Biochemist: The target is a transglycosylase SLT domain-containing protein from Gammaproteobacteria, possibly just one domain of it: VDAVLPQLKPLFEKYAEEIDWRLLAAIAYQESHWDAQATSPTGVRGMMMLTKNTAQSLGITDRTDAEQSISGGVRYLQDMMSKVSRRPS

The starting binder is a nanobody: QVQLVESGGGLVQPGGSLRLSCAASGFTFSDYYMYWVRQAPGKGPEWLSHMSSDGSTTKYTDSVKGRFTISRDNAKNTLYLQMNSLKPDDTAVYYCVAAKNGGLEFMYWGQGTQVTVSS

Structure prediction before any mutation:
Amino acid sequence: VDAVLPQLKPLFEKYAEEIDWRLLAAIAYQESHWDAQATSPTGVRGMMMLTKNTAQSLGITDRTDAEQSISGGVRYLQDMMSKVSRRPS
Amino acid sequence: QVQLVESGGGLVQPGGSLRLSCAASGFTFSDYYMYWVRQAPGKGPEWLSHMSSDGSTTKYTDSVKGRFTISRDNAKNTLYLQMNSLKPDDTAVYYCVAAKNGGLEFMYWGQGTQVTVSS
């Protein structure tokens, strides 16, 4: 964990809900290095590197707002995790 | 077609060891960060470990540090989790997850393998 994480931990914990906040933080680091202003050559932006279309579908108006990006990323992950949280067989 | 297939789970006594494998296909494995996540009955998903695409950076949650070891073999498109000193609290379905920098839409999940630690 680098020096920026202590400032961000409360934000990740606030929006993580049932997702382990450390998973959320790890994904955000891999995506943006915890830079709320990150932009990729393909046009994904923000802490969780959401596409414009994904952000719109999640009701997010500013992908570079760390709270909005984290909140939207959590909702996306919750949908994915609900599909894997069912016990197979 | 993208697949992540976990294997190596099973029933083991406390203190025992298991090695999980995650076979990847349908994407460029060597470009992806890999994660191990588990979900115990009635609980939310818990991050355990992840590893950078070239294997140079690894991270572990405190509860498994020193007991679990993540590794990858990019030539075989396979991720591993060596689990030692297993405890009943480690009982869960274990998932591998692949993510590439470029958005959450490039994130893939396996179907999981059951690990049960019981005397």
């Amino acid at each position: 964990v680098d020096a920026v994480l202590p400032q961000l931990k409360p934000l990740f914990e606030k929006y993580a809900e049932e997702i382990d906040w450390r998973l959320l933080a790890a994904i955000a680091y891999q995506e943006s290095h915890w830079d709320a202003q990150a932009t990729s050559p393909t046009g994904v932006r923000g802490m969780m590197m959401l596409t414009k279309n994904t952000a719109q579908s999640l009701g997010i108006t500013d992908r570079t707002d760390a709270e909005q990006s984290i909140s939207g990323g959590v909702r996306y992950l919750q949908d994915m995790m609900s599909k894997v949280s069912r016990r197979p067989s | 077609q993208v697949q992540l297939v976990e294997s190596g789970g099973g029933l083991v006594q406390p203190g025992g060891s298991l090695r999980l494998s995650c076979a990847a296909s349908g994407f460029t494995f060597s470009d992806y960060y890999m994660y191990w996540v588990r979900q115990a009955p009635g609980k939310g998903p818990e991050w355990l470990s992840h590893m950078s695409s070239d294997g140079s950076t690894t991270k572990y949650t405190d509860s498994v540090k020193g007991r679990f070891t993540i590794s990858r073999d990019n030539a075989k498109n396979t991720l591993y989790l060596q689990m030692n000193s297993l405890k009943p609290d480690d009982t869960a379905v274990y998932y591998c997850v692949a993510a590439k920098n470029g958005g959450l839409e490039f994130m893939y999940w396996g179907q999981g393998t059951q690990v049960t630690v019981s005397s």

Structural biologist: None of these binders has been made or tested, so the structures and effects on binding are all predictions.

Biochemist: Numbering the nanobody sequentially, what happens on changing tyrosine 33 to valine in CDR1 and leucine 104 to isoleucine in CDR3?

Structural biologist: The starting binder cannot be placed reliably, so neither original residue has assignable contacts. The pair is predicted to boost binding greatly, and this mutant becomes the template. Val33 rests against the target's Gln30, while Ile104 sits among its Ile27, Met48, Tyr76 and Leu77. That hydrophobic patch plausibly suits isoleucine, but either change could be responsible.

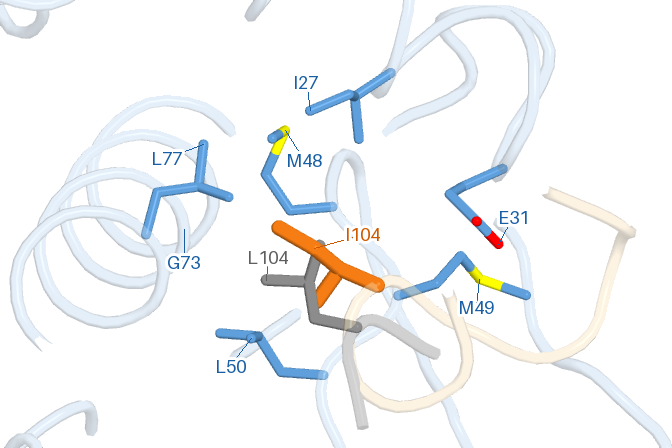
Leucine 104 to isoleucine near the target's Ile27, Met48 and Leu77, with the old side chain gray, the new one orange and target residues blue. The close-ups each come from a single predicted structure, whose polar contacts are dashed; some don't hold up in repeat predictions, and the text doesn't count them.

Biochemist: What about tyrosine 35 to phenylalanine, in CDR1?

Structural biologist: Tyr35 only grazes the target's Ala26 and Gln30. The mutant is expected to be a stronger binder and takes over as template. Phe35 packs against Ala26, probably because the ring fits this nonpolar helix surface better without a hydroxyl.

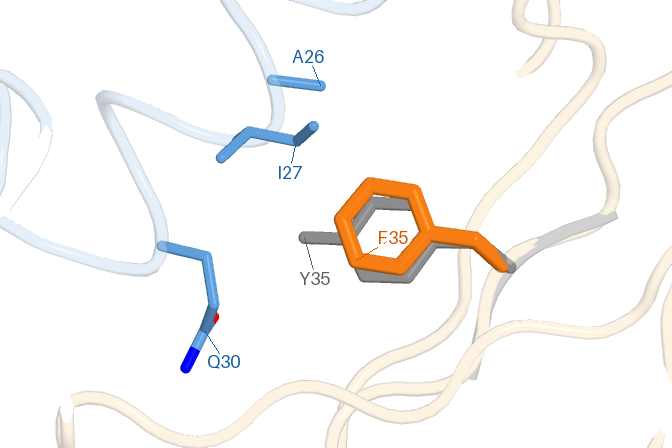
Tyrosine 35 to phenylalanine beside the target's Ala26, Ile27 and Gln30.

Biochemist: And in CDR3, alanine 99 to leucine, glycine 103 to asparagine and isoleucine 104 back to leucine?

Structural biologist: Ala99 skims the target's Gln30 and Glu31, Gly103's backbone hydrogen-bonds to Glu31, and Ile104 occupies the hydrophobic patch, pairing backbones with the target's Met49. This mutant scores above the template and replaces it. Leu99 packs against Ile27, Gln30 and Glu31, Asn103 adds the target's Val44, and Leu104 meets its Glu31, Met48, Leu50 and Tyr76. Both backbone bonds persist. Fuller packing may explain the gain, though no single change can be credited.

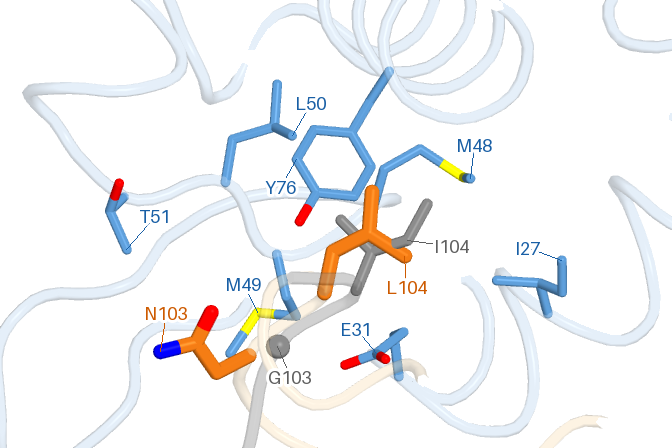
Isoleucine 104 to leucine and glycine 103 to asparagine, with the target's Glu31, Met48, Leu50 and Tyr76.

Biochemist: Suppose we change lysine 100 to arginine, glycine 102 to leucine and methionine 107 to tyrosine, all in CDR3.

Structural biologist: Lys100 brushes the target's Glu31, Gly102 hydrogen-bonds to both its backbone and side chain, and Met107 lies against the target's Tyr76 and Leu77. The combination is predicted to impair binding severely. No reliable pose emerges, so crowding at 102 or 107 is only a guess.

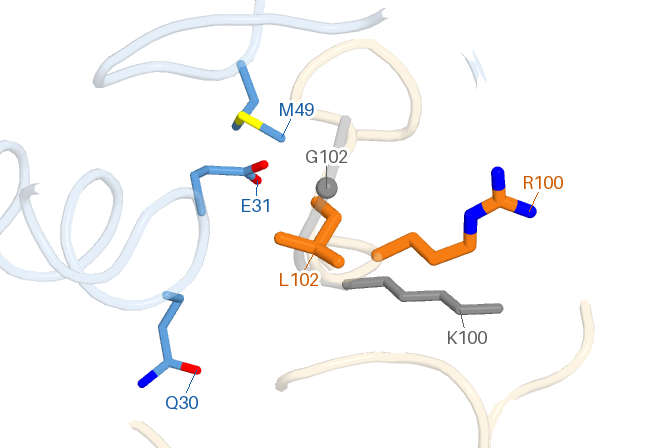
Glycine 102 to leucine and lysine 100 to arginine, near the target's Gln30, Glu31 and Met49.

Biochemist: How does leucine 99 to asparagine fare alone?

Structural biologist: Leu99 covers the target's Ile27, Gln30 and Glu31. The mutant scores far below the template. Asn99 hydrogen-bonds to Glu31 but gives up that packing, and the binder's Tyr95 loses the target's Met81. Nonpolar bulk seems worth more here than a hydrogen bond.

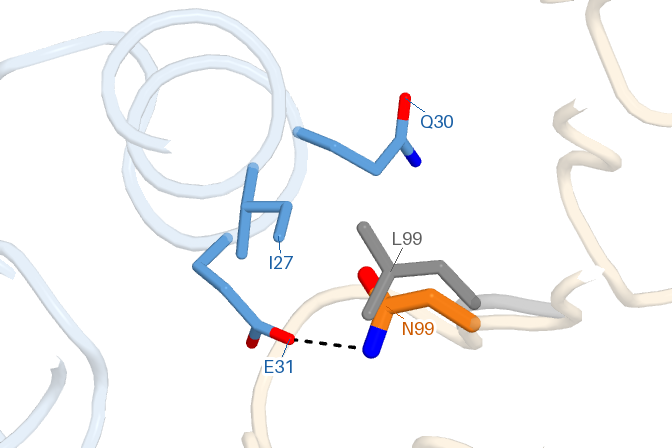
Leucine 99 to asparagine beside the target's Ile27, Gln30 and Glu31.

Biochemist: Take phenylalanine 35 to leucine, asparagine 101 to lysine and leucine 104 to alanine.

Structural biologist: Phe35 now contacts the target's Leu23, Ala26 and Gln30, Asn101 leans on its Glu31, and Leu104 fills the hydrophobic patch. A much weaker binder is expected. Leu35 and Lys101 make only glancing contacts, while Ala104 retains Glu31 but loses Met48, Leu50, Tyr76 and the backbone bond to Met49. Shrinking two hydrophobic side chains probably leaves gaps.

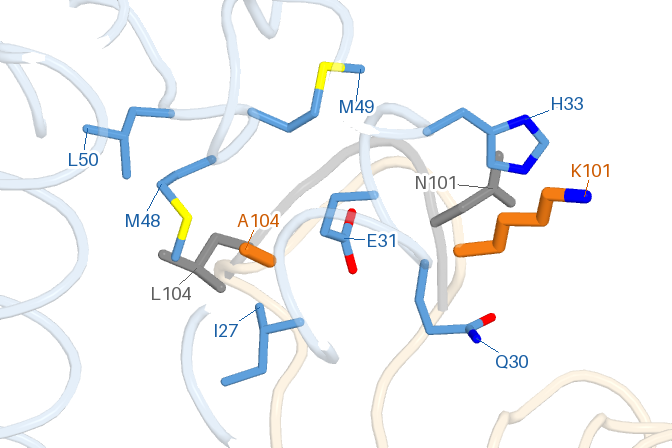
Leucine 104 to alanine and asparagine 101 to lysine, with the target's Glu31, His33, Met48 and Leu50.

Biochemist: What of leucine 99 to glutamate with methionine 107 to arginine?

Structural biologist: The originals pack against the target, Leu99 around Ile27 and Glu31, Met107 on Tyr76 and Leu77. These changes are predicted to diminish binding sharply. The binder cannot be placed with confidence. Burying charges is likely costly, and Glu99 might also repel Glu31.

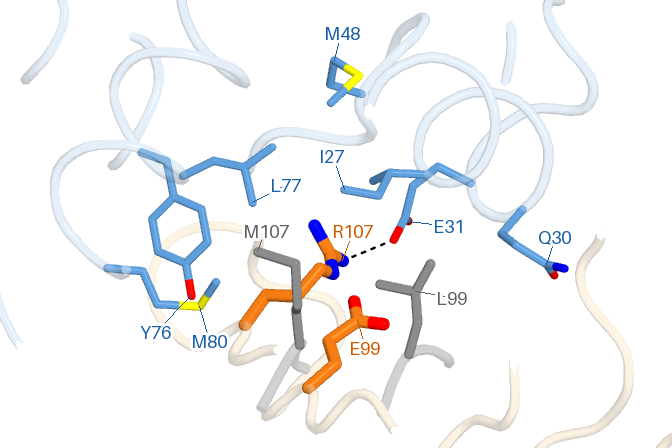
Methionine 107 to arginine and leucine 99 to glutamate, with the target's Ile27, Glu31, Tyr76 and Leu77.

Biochemist: Now phenylalanine 35 to tyrosine, asparagine 103 to aspartate and leucine 104 to phenylalanine?

Structural biologist: On the target, Phe35 covers Leu23, Ala26 and Gln30, Asn103 touches Glu31 and Val44, and Leu104 nestles by Met48, Leu50 and Tyr76. The mutant falls well short, scoring far below the template without a dependable pose. The restored hydroxyl, an acid near Glu31 or an oversized ring could each contribute.

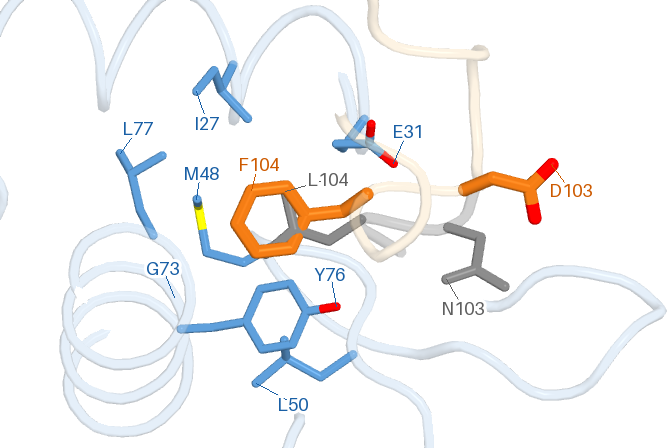
Leucine 104 to phenylalanine and asparagine 103 to aspartate, near the target's Glu31, Met48, Leu50 and Tyr76.

Biochemist: How about asparagine 101 to arginine and glycine 102 to valine?

Structural biologist: Both originals engage the target's Glu31, Asn101 by packing and Gly102 through its backbone. The pair is predicted to impair binding. Yet Arg101 hydrogen-bonds to the target's His33, and Val102 keeps the backbone bonds while reaching its Ser40 and Met49. These added contacts don't explain the decline.

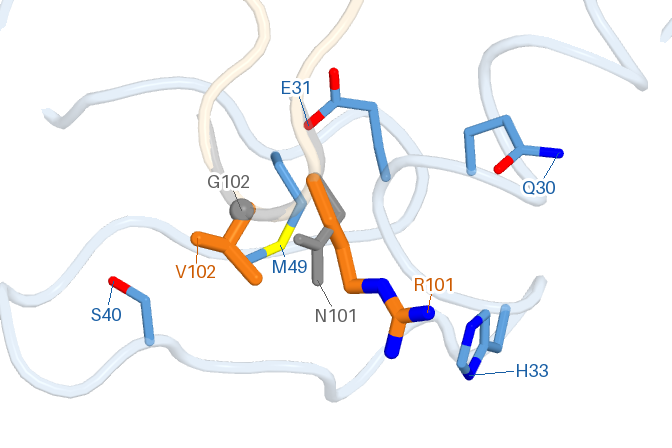
Glycine 102 to valine and asparagine 101 to arginine, with the target's Glu31, His33, Ser40 and Met49.

Biochemist: And just glycine 102 to alanine?

Structural biologist: Gly102 makes those backbone bonds to the target's Glu31. Adding one methyl group is predicted to diminish binding greatly. Ala102 preserves the bonds, so the contacts offer no explanation. The loop may favor a backbone shape easiest for glycine; size alone seems insufficient, since the mutant carrying valine suffers less.

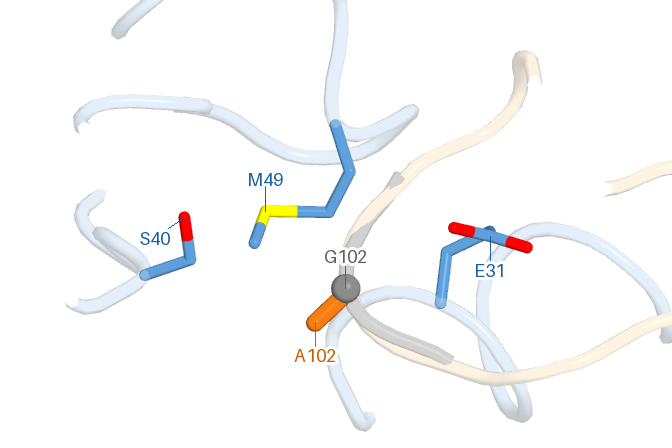
Glycine 102 to alanine near the target's Glu31, Ser40 and Met49.

Biochemist: What follows from phenylalanine 35 to proline plus lysine 100 to glycine?

Structural biologist: Phe35 spans the target's Leu23, Ala26 and Gln30, whereas Lys100 hardly reaches its Glu31. This is expected to be a far weaker binder. Pro35 retains only Leu23, and although Gly100's backbone bonds to Gln30, the binder's Asn101 and Leu104 stop packing against Glu31. Losing the ring and loosening the loop are both plausible causes.

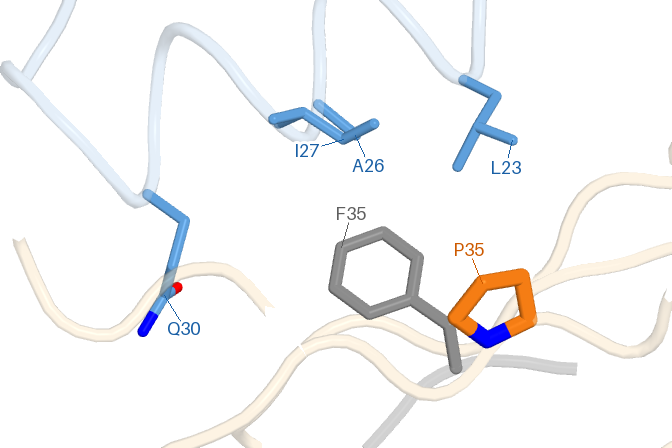
Phenylalanine 35 to proline beside the target's Leu23, Ala26 and Gln30.

Biochemist: Consider phenylalanine 35 to tyrosine with leucine 99 to alanine.

Structural biologist: Together the originals cover the target's helix from Leu23 to Glu31. Reverting both is predicted to impair binding heavily, and no trustworthy pose remains. That fits a preference for substantial nonpolar side chains along this helix.

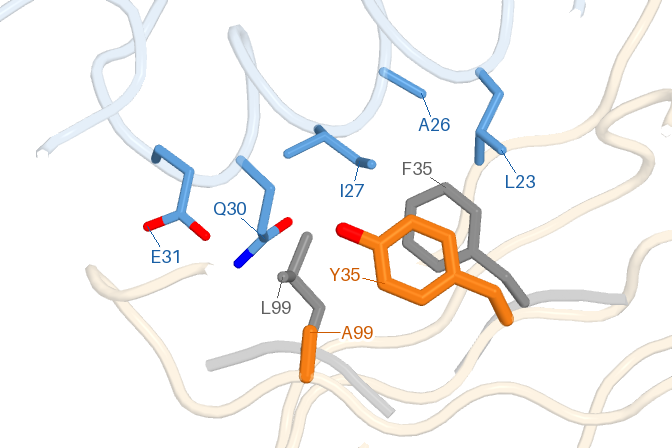
Phenylalanine 35 to tyrosine and leucine 99 to alanine, along the target's Leu23, Ala26, Ile27 and Glu31.

Biochemist: What about valine 33 to threonine, glycine 102 to threonine and glutamate 105 to serine?

Structural biologist: Val33 touches the target's Gln30 and Gly102 bonds to its Glu31. Glu105, in CDR3, hydrogen-bonds to the target's Thr51 and Thr54 and lies against Tyr76. The mutant scores far below the template, with its placement uncertain. Serine may be too short to bridge those threonines, though replacing Gly102 could suffice.

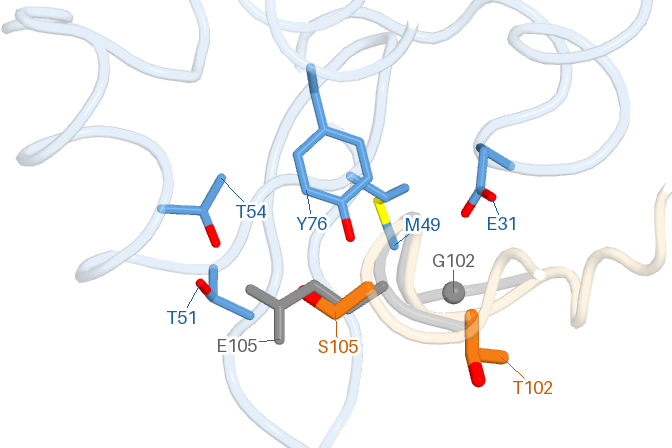
Glutamate 105 to serine and glycine 102 to threonine, with the target's Glu31, Thr51, Thr54 and Tyr76.

Biochemist: And leucine 99 to asparagine together with lysine 100 to histidine?

Structural biologist: Leu99 packs against the target's Ile27, Gln30 and Glu31, which Lys100 merely skirts at Glu31. Again a much weaker binder is expected, and no pose is convincing. Asn99 is already damaging alone in the predictions, and His100 offers no apparent rescue.

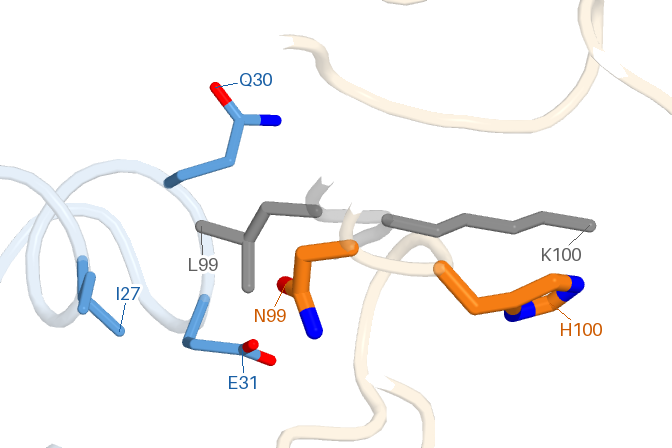
Leucine 99 to asparagine and lysine 100 to histidine, near the target's Ile27, Gln30 and Glu31.

Biochemist: How do lysine 100 to arginine and asparagine 101 to proline do?

Structural biologist: Lys100 grazes the target's Glu31, and Asn101 rests on it. The pair is predicted to improve binding, making this mutant the template. Arg100 remains peripheral, while Pro101 packs against the target's Gln30. Gly102 loses its bond to Glu31's backbone and Leu104 its packing on that residue, so contacts hardly explain the gain. Proline may stiffen the loop helpfully, but its effect cannot be separated from arginine's.

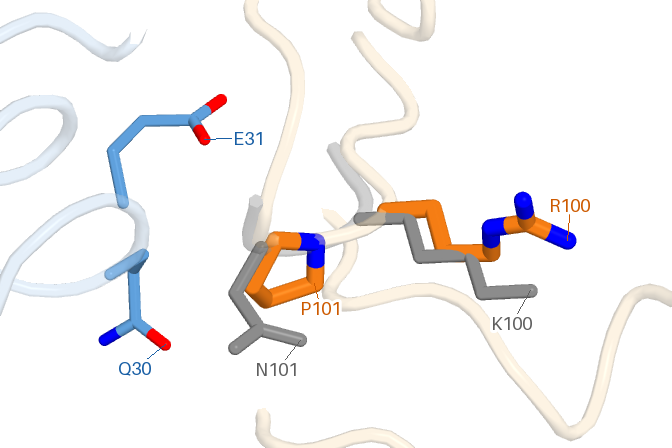
Asparagine 101 to proline and lysine 100 to arginine, beside the target's Gln30 and Glu31.

Biochemist: What happens with phenylalanine 35 to tyrosine, proline 101 to asparagine and methionine 107 to alanine?

Structural biologist: Here Phe35 contacts the target's Leu23, Ala26 and Ile27, Pro101 its Gln30, and Met107 its Tyr76 and Leu77. The mutant scores far below the template and lacks a credible pose. Two changes restore residues from lower-scoring designs, and Ala107 presumably sacrifices hydrophobic packing.

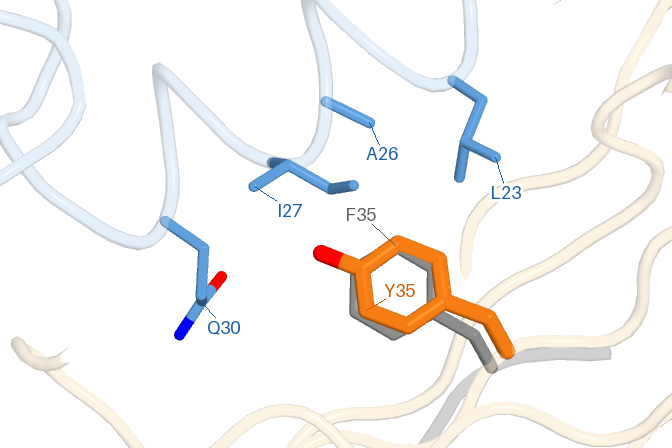
Phenylalanine 35 to tyrosine near the target's Leu23, Ala26 and Ile27.

Biochemist: Which design is best overall?

Structural biologist: The template with Val33, Phe35, Leu99, Arg100, Pro101 and Asn103. It is confidently placed and predicted to bind far better than the start: QVQLVESGGGLVQPGGSLRLSCAASGFTFSDYVMFWVRQAPGKGPEWLSHMSSDGSTTKYTDSVKGRFTISRDNAKNTLYLQMNSLKPDDTAVYYCVALRPGNLEFMYWGQGTQVTVSS

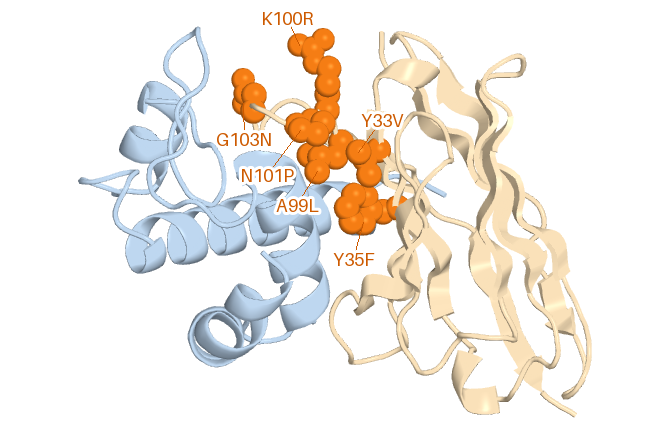
The whole final complex, with the target pale blue, the binder pale orange and side chains differing from the start as orange spheres.

Biochemist: So what does this target want from a binder?

Structural biologist: The predictions favor nonpolar cover for the target's helix from Leu23 to Glu31, best supported for the binder's Phe35 and Leu99, with Val33 and Pro101 against Gln30. In CDR3, they favor glycine at 102, backbone bonds from 102 and 103 to Glu31, and aliphatic side chains at 104 and 107 around the target's Met48, Leu50, Tyr76 and Leu77. Glu105 supplies hydrogen bonds to the target's Thr51 and Thr54.

The binder's framework also contributes, though no mutant probes it: Val37, Pro45 and Trp47 meet the target between Ile19 and Ala26, while Tyr95 and Trp109 cover its Met81.

The predictions argue against tyrosine at 35, a small or polar residue at 99, and replacing Gly102. Shrinking 104 or 107, or adding charge at 107, also looks unfavorable, although those changes only appear in combinations.